# Antibody recognition of a Steinhofvirus DUF4394 protein

The target was a DUF4394 domain-containing protein from Steinhofvirus, and the sequence used may represent a single domain of it. Its site consisted mainly of loops, alongside short stretches of strand. The binder was an antibody Fv. All structures and binding outcomes described here were computed, and none was measured.

Target sequence: MATGLRVRDPNSGRIVMDTSYRAGRVLDTIFFTANSGNSFNAGLSQGELFYRIGATNNTAVYPDTNILAQLNSLSVYKSGQYIYWSIGWGPNQALPPGYVWALMFGVY

Starting Fv: VH: QVQLVQSGAEVKKPGASVKVSCKASGYTSTLYFMHWVRQAPGQGLEWMGETFIGNGETTYNEKFKGKATMTRDTSTSTAYMELSSLRSEDTAVYYCTILIYGDEYESYWGQGTLVTVSS VL: DIVMTQTPLSLSVTPGQPASISCRSSQSLLYGDGENYLEWYLQKPGQSPKLLIYKASNRYSGVPDRFSGSGSGTGFTLKISRVEAEDVGVYYCFQIYTDTKTFGGGTKLEIK

Predicted complex (target, then binder):
Amino acid sequence: MATGLRVRDPNSGRIVMDTSYRAGRVLDTIFFTANSGNSFNAGLSQGELFYRIGATNNTAVYPDTNILAQLNSLSVYKSGQYIYWSIGWGPNQALPPGYVWALMFGVY
Amino acid sequence: QVQLVQSGAEVKKPGASVKVSCKASGYTSTLYFMHWVRQAPGQGLEWMGETFIGNGETTYNEKFKGKATMTRDTSTSTAYMELSSLRSEDTAVYYCTILIYGDEYESYWGQGTLVTVSS
Amino acid sequence: DIVMTQTPLSLSVTPGQPASISCRSSQSLLYGDGENYLEWYLQKPGQSPKLLIYKASNRYSGVPDRFSGSGSGTGFTLKISRVEAEDVGVYYCFQIYTDTKTFGGGTKLEIK
Repeated sequence: MATGLRVRDPNSGRIVMDTSYRAGRVLDTIFFTANSGNSFNAGLSQGELFYRIGATNNTAVYPDTNILAQLNSLSVYKSGQYIYWSIGWGPNQALPPGYVWALMFGVY
Repeated sequence: QVQLVQSGAEVKKPGASVKVSCKASGYTSTLYFMHWVRQAPGQGLEWMGETFIGNGETTYNEKFKGKATMTRDTSTSTAYMELSSLRSEDTAVYYCTILIYGDEYESYWGQGTLVTVSS
Repeated sequence: DIVMTQTPLSLSVTPGQPASISCRSSQSLLYGDGENYLEWYLQKPGQSPKLLIYKASNRYSGVPDRFSGSGSGTGFTLKISRVEAEDVGVYYCFQIYTDTKTFGGGTKLEIK
């Protein structure tokens, strides 16, 4: 996978930029309504998890992350080839009508 | 143009089942909910449930749990509602509808499917 | 479930006169974004329902400006400033606030 570029300080020889450390690779974006669950992706075993999660409706591709400030808790992690999430709301709170969760994830 | 075209009218005997289809044409996203609405003869509208087309997650009105099963096939852009153990009180027009709440509000309704249950 | 109560059950109006239809919900439809998740539909005889008003007060595309919606929380009103013959049908309020959506019982509008 090492397709990166290494840039060195000419005086010290120290690496000051290294894109070969596995630039992050988006594996998938998944959409769901349940406040907890998991999804399989074989690529999850190939590195460290990164993710972005937000709410979206059917006219917006880009997730709205402002809703996250309303949550009591948010947990997203991987185990093996599965990504897991758990979303905790306050009392009487939920996504606005027509919105779903969007979870983009990958490994680096 | 988005259009919802439902399967044709059905006449069934008590105890049978029926599967109503709703094909969505002209819509390119799977990020929407398909709703099912019932209207018995001379009666008002009743919301039966909805399916998130993106992953098939379904929320049922409690009144219709065990009676209705809502599914979808994204490869054909078709949603389905199956009614089991039909009774005469299941005689109604069944509508599918898409309601979109984004920057532009969108509302699309199928033409309705009459299901008649008679002995 | 949220119970939606419409009044009146029927309404007979002389063409050109105003009409007003009330809808009350058993709990607030006001979401944290400041919007009320209440819709109004018209079902003309022999037709599928058509959306008139969304989020309590916004007219849907193509709906004449003689239709207006108002209200917040638990009380909502649909007004027709001048009723026309084409307005005949059954009007429904519809809440989408909770997972289980519910319609009001309907209000039949007739021309006197």

Residues are numbered sequentially along each chain, without an antibody numbering scheme. In the starting model, the heavy chain covered target strand residues F31 and V100 and the loops around T33, N58 and G98, while the light chain met the target loop from A94 to P97. Each mutant was built on, and compared with, the best design so far, called the baseline.

## CDR-H1 and its neighbouring loops

The first mutant combined heavy-chain L31S with light-chain Y31R. The leucine had rested against target F31 and N58, while the tyrosine lay against target A94 and P96 and hydrogen-bonded to the A94 backbone. The pair was expected to reduce affinity sharply, and the model could not place the antibody reliably. Both swaps replaced nonpolar surface with polar groups, so either may have been responsible.

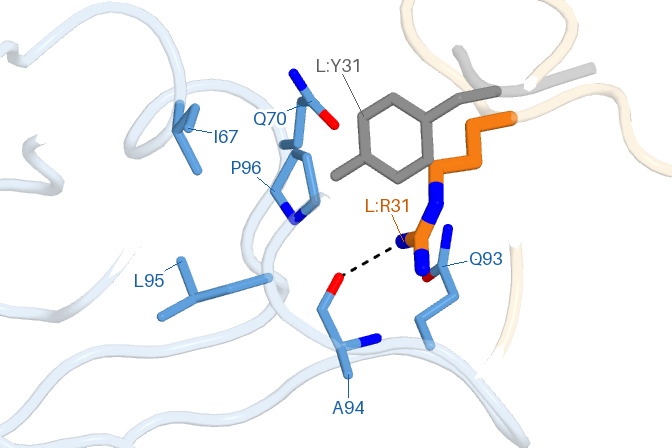
Light-chain Y31R near target A94, L95 and P96, with the old side chain in gray, the new one in orange and target residues in blue. In every panel, a dashed line is a polar contact in that particular model; some don't hold up in repeat predictions, and the text doesn't count them.

Heavy-chain F33L changed a ring that lay against target T33, G98 and V100. This mutant scored below the baseline, and its position on the target was uncertain. Leucine is also hydrophobic, but a flat ring probably covers the exposed backbone of a glycine better than a branched chain does.

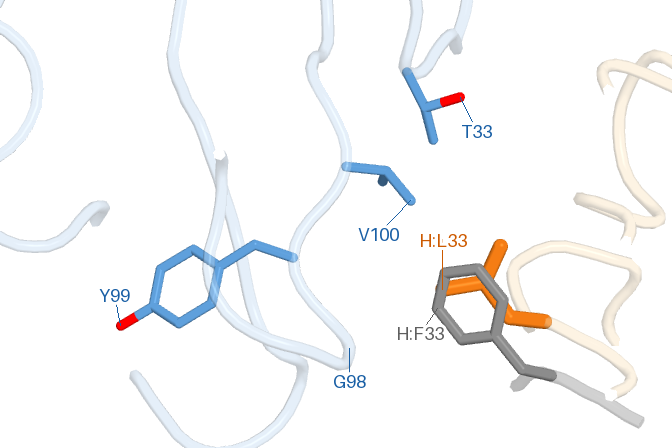
Heavy-chain F33L beside target T33, G98, Y99 and V100.

Heavy-chain Y32I altered a CDR-H1 residue that only grazed target N58. The swap was computed to be favorable and entered the baseline. Isoleucine made equally marginal contact with N58, so direct contacts did not explain the gain, although an effect on loop shape was possible.

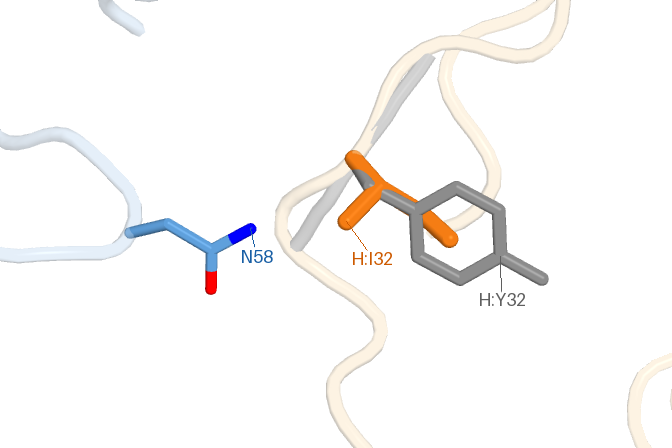
Heavy-chain Y32I near target N58, with the old binder laid onto the new pose.

The next mutant paired heavy-chain T28Y and Y101D. In the new baseline, T28 touched target N11 and hydrogen-bonded to it through the backbone, while Y101, in CDR-H3, covered target P97 and G98. The mutant scored far below the baseline. Y28 found no lasting contact, and D101 exchanged the ring's packing for a backbone hydrogen bond to target N57. Aspartate seemed a poor partner for a proline and glycine surface, but the lost N11 contact may also have mattered.

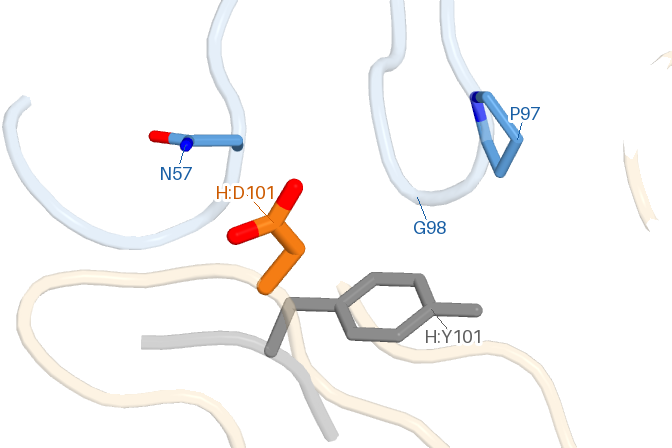
Heavy-chain Y101D with target N57, P97 and G98.

## CDR-H2 and the target loop at T33

Heavy-chain E57R reversed the charge of a residue that touched target T33 and A34, hydrogen-bonding to the backbone of both and to the T33 side chain. The mutant was less likely to bind, by the model. Arginine kept contact with A34 but made none of these bonds, and heavy-chain L31 lost a contact with target D9. The loop probably offered hydrogen-bond donors, which a carboxylate can pair with and arginine cannot.

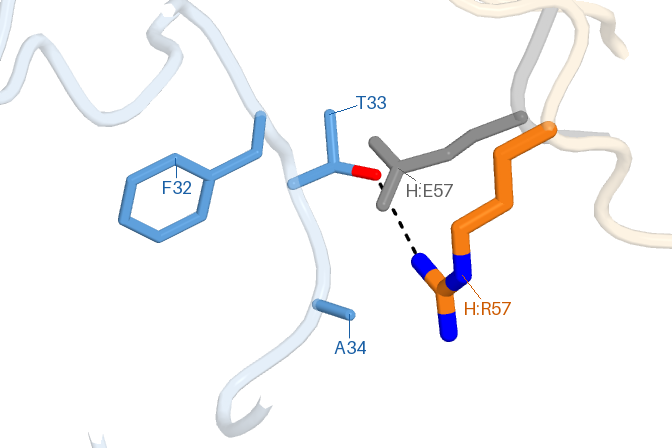
Heavy-chain E57R beside target F32, T33 and A34.

Heavy-chain E57L put a nonpolar side chain in place of the same hydrogen-bonding glutamate. It was expected to reduce affinity greatly, and no dependable binding arrangement emerged. Like arginine, leucine cannot accept hydrogen bonds, and it may also have left the target's polar groups covered without partners.

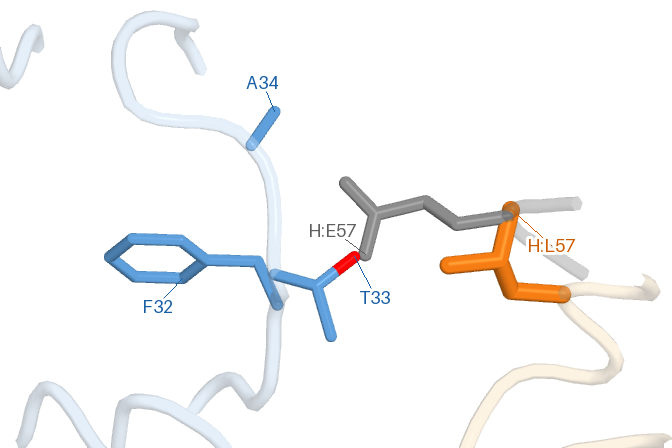
Heavy-chain E57L beside target F32, T33 and A34.

Heavy-chain N55W enlarged a residue that brushed target F31, F32 and T33. The swap was computed to be strongly unfavorable, and the model did not settle on a complex. Tryptophan may have been too large for this edge of the strand, or CDR-H2 may have needed asparagine to hold its turn.

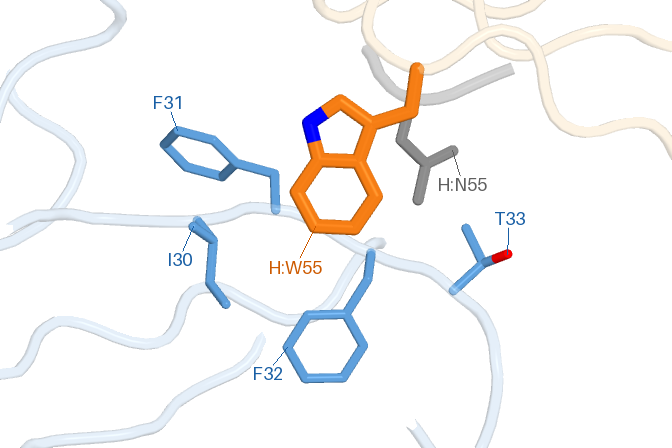
Heavy-chain N55W near target F31, F32 and T33, with the mutant laid onto the earlier design's pose.

Heavy-chain E57L was then combined with light-chain Y37Q, changing both the glutamate bonded to target T33 and A34 and a CDR-L1 ring resting on target P97. This mutant scored far below the baseline and could not be positioned with confidence. Because E57L had done the same alone, the result revealed little about the glutamine.

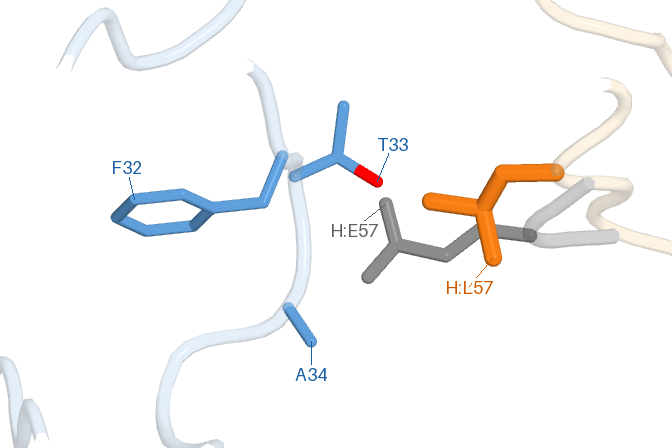
Heavy-chain E57L, from the double mutant, near target F32, T33 and A34.

## The surface around target F31 and V100

Heavy-chain L31I was introduced with light-chain Y97L. The leucine had touched target D9, F31 and N58, with a backbone hydrogen bond to N58, whereas the CDR-L3 tyrosine only skimmed target P97. The pair was expected to enhance affinity, and both swaps were carried forward.

Heavy-chain I31 kept its packing against target F31 and N58 and reached N57 and V100, giving up D9 and the hydrogen bond. Light-chain L97 remained peripheral, while light-chain Y31 gained contact with target L95. Heavy-chain T28 lost its bond to target N11, and heavy-chain E57 its packing against target A34. Isoleucine branches closer to the backbone and may have fitted the hydrophobic patch better, but neither swap was tested alone.

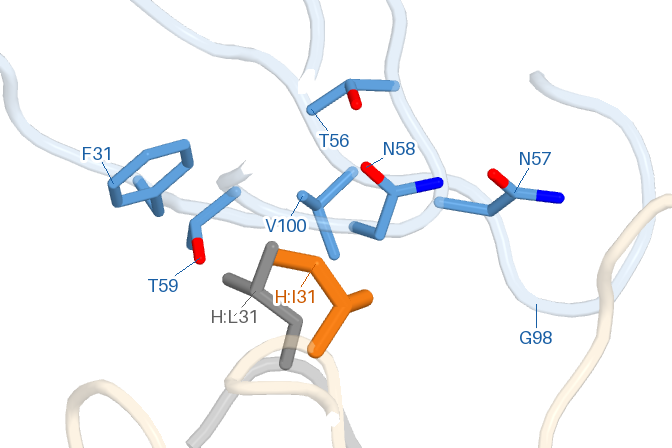
Heavy-chain L31I among target F31, N57, N58 and V100.

Heavy-chain F52I replaced a CDR-H2 ring that spanned target F31, F32, T33 and V100. The mutant was much less likely to bind, by the model. Isoleucine made only glancing contact with T33 and V100, suggesting that a hydrophobic residue also needed the ring's reach and breadth to cover this surface.

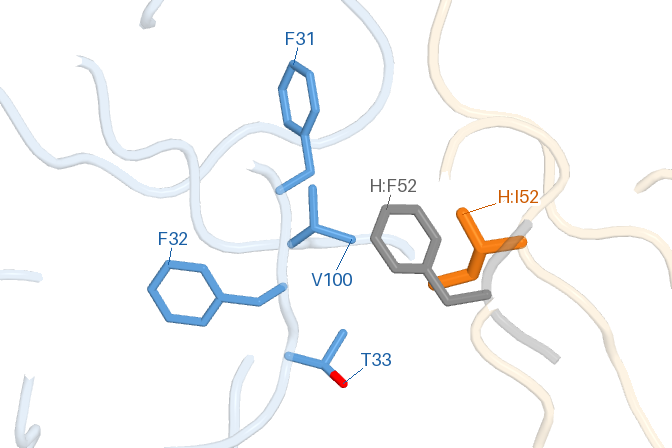
Heavy-chain F52I facing target F31, F32, T33 and V100.

Heavy-chain N55E changed an asparagine that, in this baseline, hydrogen-bonded to the backbone of target F31. The swap was computed to be highly unfavorable and left the docking unresolved. Glutamate lacks asparagine's side-chain donor and is longer. Together with the tryptophan result, this suggested a position suited to a small, neutral amide.

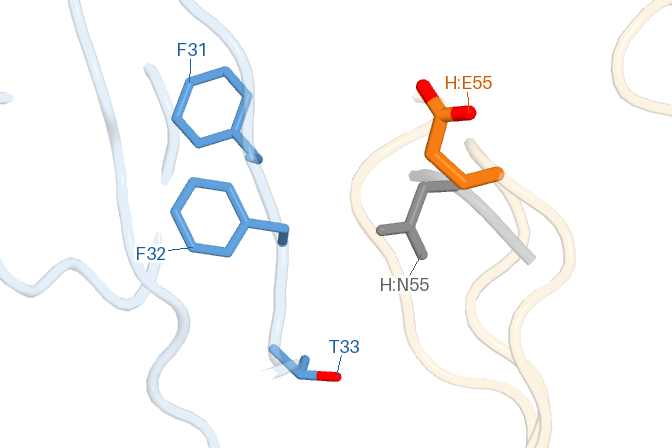
Heavy-chain N55E near target F31, F32 and T33, with the mutant laid onto the earlier design's pose.

Heavy-chain I31S and Y101Q were made together. The isoleucine had contacted target F31, N57, N58 and V100, and the tyrosine target P97 and G98. The mutant scored far below the baseline, with no reliable placement. Polar replacements probably weakened packing in both regions, although their separate effects could not be told apart.

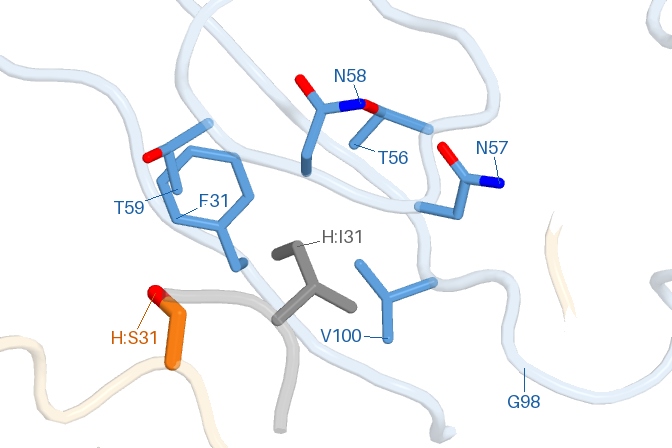
Heavy-chain I31S near target F31, N57, N58 and V100, with the mutant laid onto the earlier design's pose.

Heavy-chain F52P returned to the ring covering target F31 to T33 and V100. It was expected to reduce affinity markedly, and the model found no convincing complex. Proline, like isoleucine, probably lacked the necessary reach, and its constrained backbone may also have distorted CDR-H2.

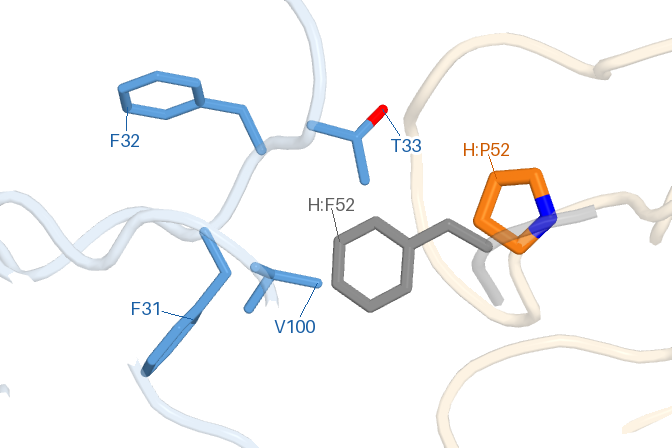
Heavy-chain F52P near target F31, F32, T33 and V100, with the mutant laid onto the earlier design's pose.

## The target loops at P97 and N58

Light-chain L97I exchanged one aliphatic residue for another at the fringe of target P97. The mutant scored about level with the baseline, so leucine was retained. Isoleucine touched P97 just as lightly, consistent with a position where the branching mattered little.

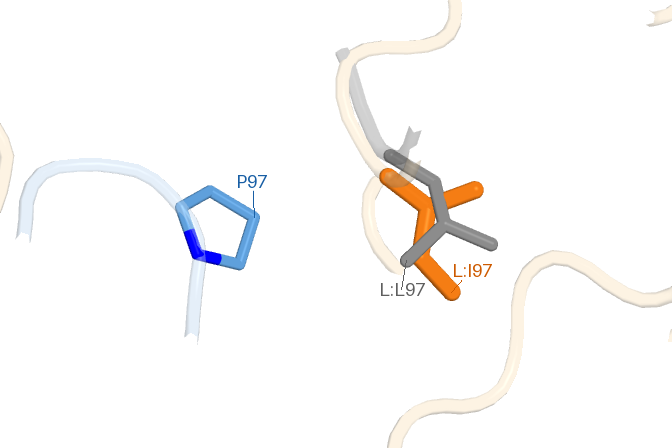
Light-chain L97I near target P97.

Heavy-chain F33V and Y101I replaced the rings lying on target T33, G98 and V100 and on target P97 and G98, respectively. The combination was computed to be very unfavorable, and its binding geometry was uncertain. Both new residues were hydrophobic, so ring size and shape probably mattered. This agreed with the earlier F33L result but did not isolate the role of Y101.

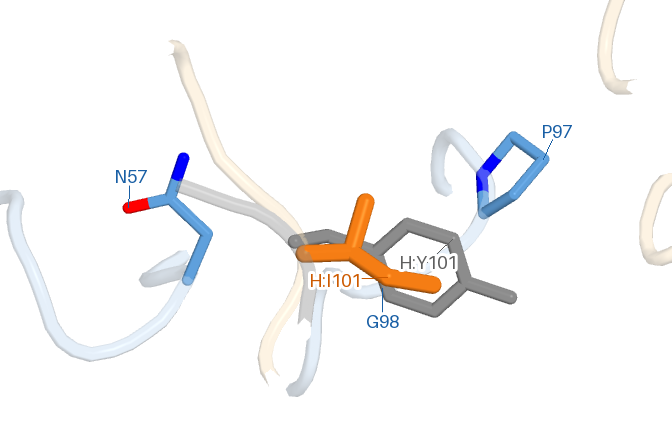
Heavy-chain Y101I with target N57, P97 and G98.

Heavy-chain S29G, at a residue in faint contact with target N58, was paired with light-chain Y37R, at the ring resting on target P97. This mutant was far less likely to bind, by the model, which could not orient it reliably. Arginine may have brought charge against the nonpolar proline, glycine may have loosened CDR-H1, or both.

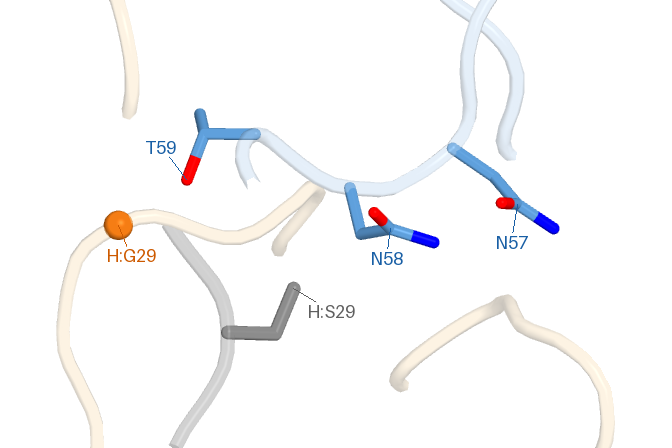
Heavy-chain S29G near target N57, N58 and T59, with the mutant laid onto the earlier design's pose.

Light-chain Y37F removed only the hydroxyl from the ring against target P97. The swap was expected to enhance affinity and joined the baseline. Phenylalanine preserved the contact, as aromatic faces readily do with proline. No new contact explained the gain, but the hydroxyl had formed no bond with the target and may have been costly to shield from water.

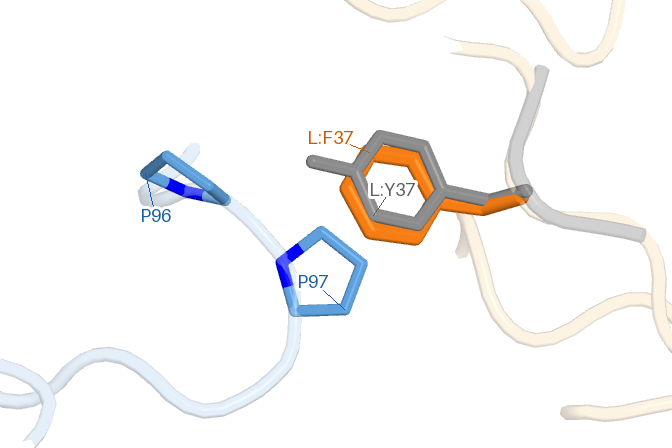
Light-chain Y37F beside target P96 and P97.

Heavy-chain I31L was combined with heavy-chain E57L. The isoleucine now touched target F31, N57, N58, T59 and V100, while the glutamate lay against target T33 and bonded to T33 and A34. The mutant scored far below the baseline. L31 kept F31, N58 and T59 but lost N57 and V100, and L57 touched T33 without hydrogen bonds. Heavy-chain F33 and F52 also lost their packing against target T33. Since E57L alone had been strongly unfavorable, it could have accounted for the outcome, leaving the cost of I31L unknown.

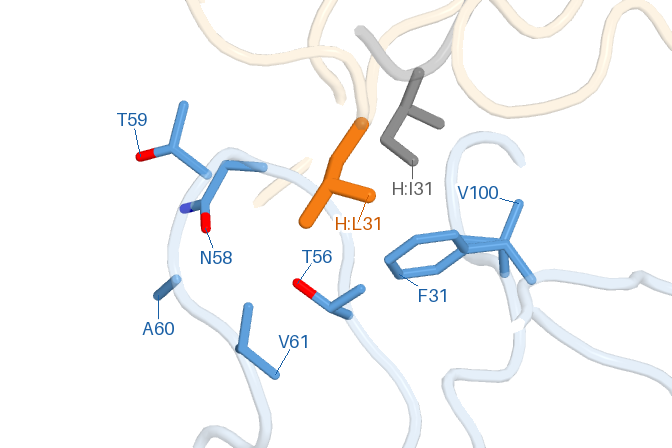
Heavy-chain I31L among target F31, N58, T59 and V100.

## The interface as a whole

The best design carried heavy-chain L31I and Y32I with light-chain Y37F and Y97L. It scored far above the starting antibody, although its predicted interface was only moderately confident.

Final Fv: VH: QVQLVQSGAEVKKPGASVKVSCKASGYTSTIIFMHWVRQAPGQGLEWMGETFIGNGETTYNEKFKGKATMTRDTSTSTAYMELSSLRSEDTAVYYCTILIYGDEYESYWGQGTLVTVSS VL: DIVMTQTPLSLSVTPGQPASISCRSSQSLLYGDGENFLEWYLQKPGQSPKLLIYKASNRYSGVPDRFSGSGSGTGFTLKISRVEAEDVGVYYCFQILTDTKTFGGGTKLEIK

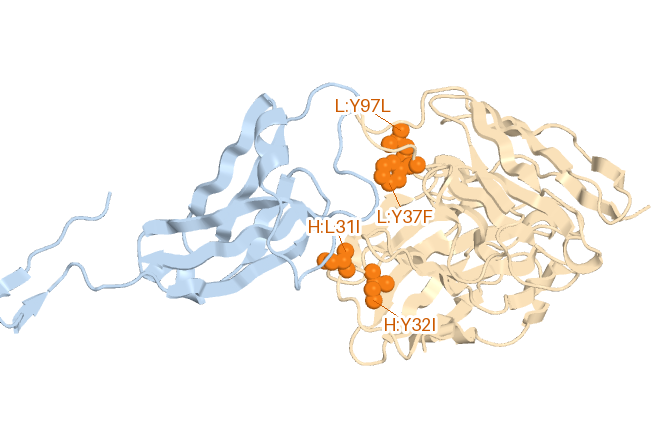
The final complex, with the target in pale blue, the binder in pale orange and side chains that differ from the start as orange spheres.

The predictions favored broad hydrophobic coverage anchored by hydrogen bonds. Single swaps gave the clearest support to phenylalanine at heavy-chain 33 and 52, covering target F31, T33, G98 and V100, and to glutamate at heavy-chain 57, bonding to target T33 and A34. They also favored asparagine at heavy-chain 55, isoleucine over tyrosine at heavy-chain 32, and phenylalanine over tyrosine at light-chain 37, against target P97.

Paired swaps supported, less directly, an aliphatic residue at heavy-chain 31, between target F31 and the N58 loop, and tyrosines at heavy-chain 101 and light-chain 31, along target A94 to G98. Light-chain 97 accepted leucine or isoleucine. Light-chain I96 against target P97, and heavy-chain T30 bonded to target T59, contributed to the final interface but were never varied.

The predictions argued against replacing the contacting rings with aliphatic or polar side chains, adding bulk or charge at heavy-chain 55, and removing the hydrogen-bond acceptor at heavy-chain 57.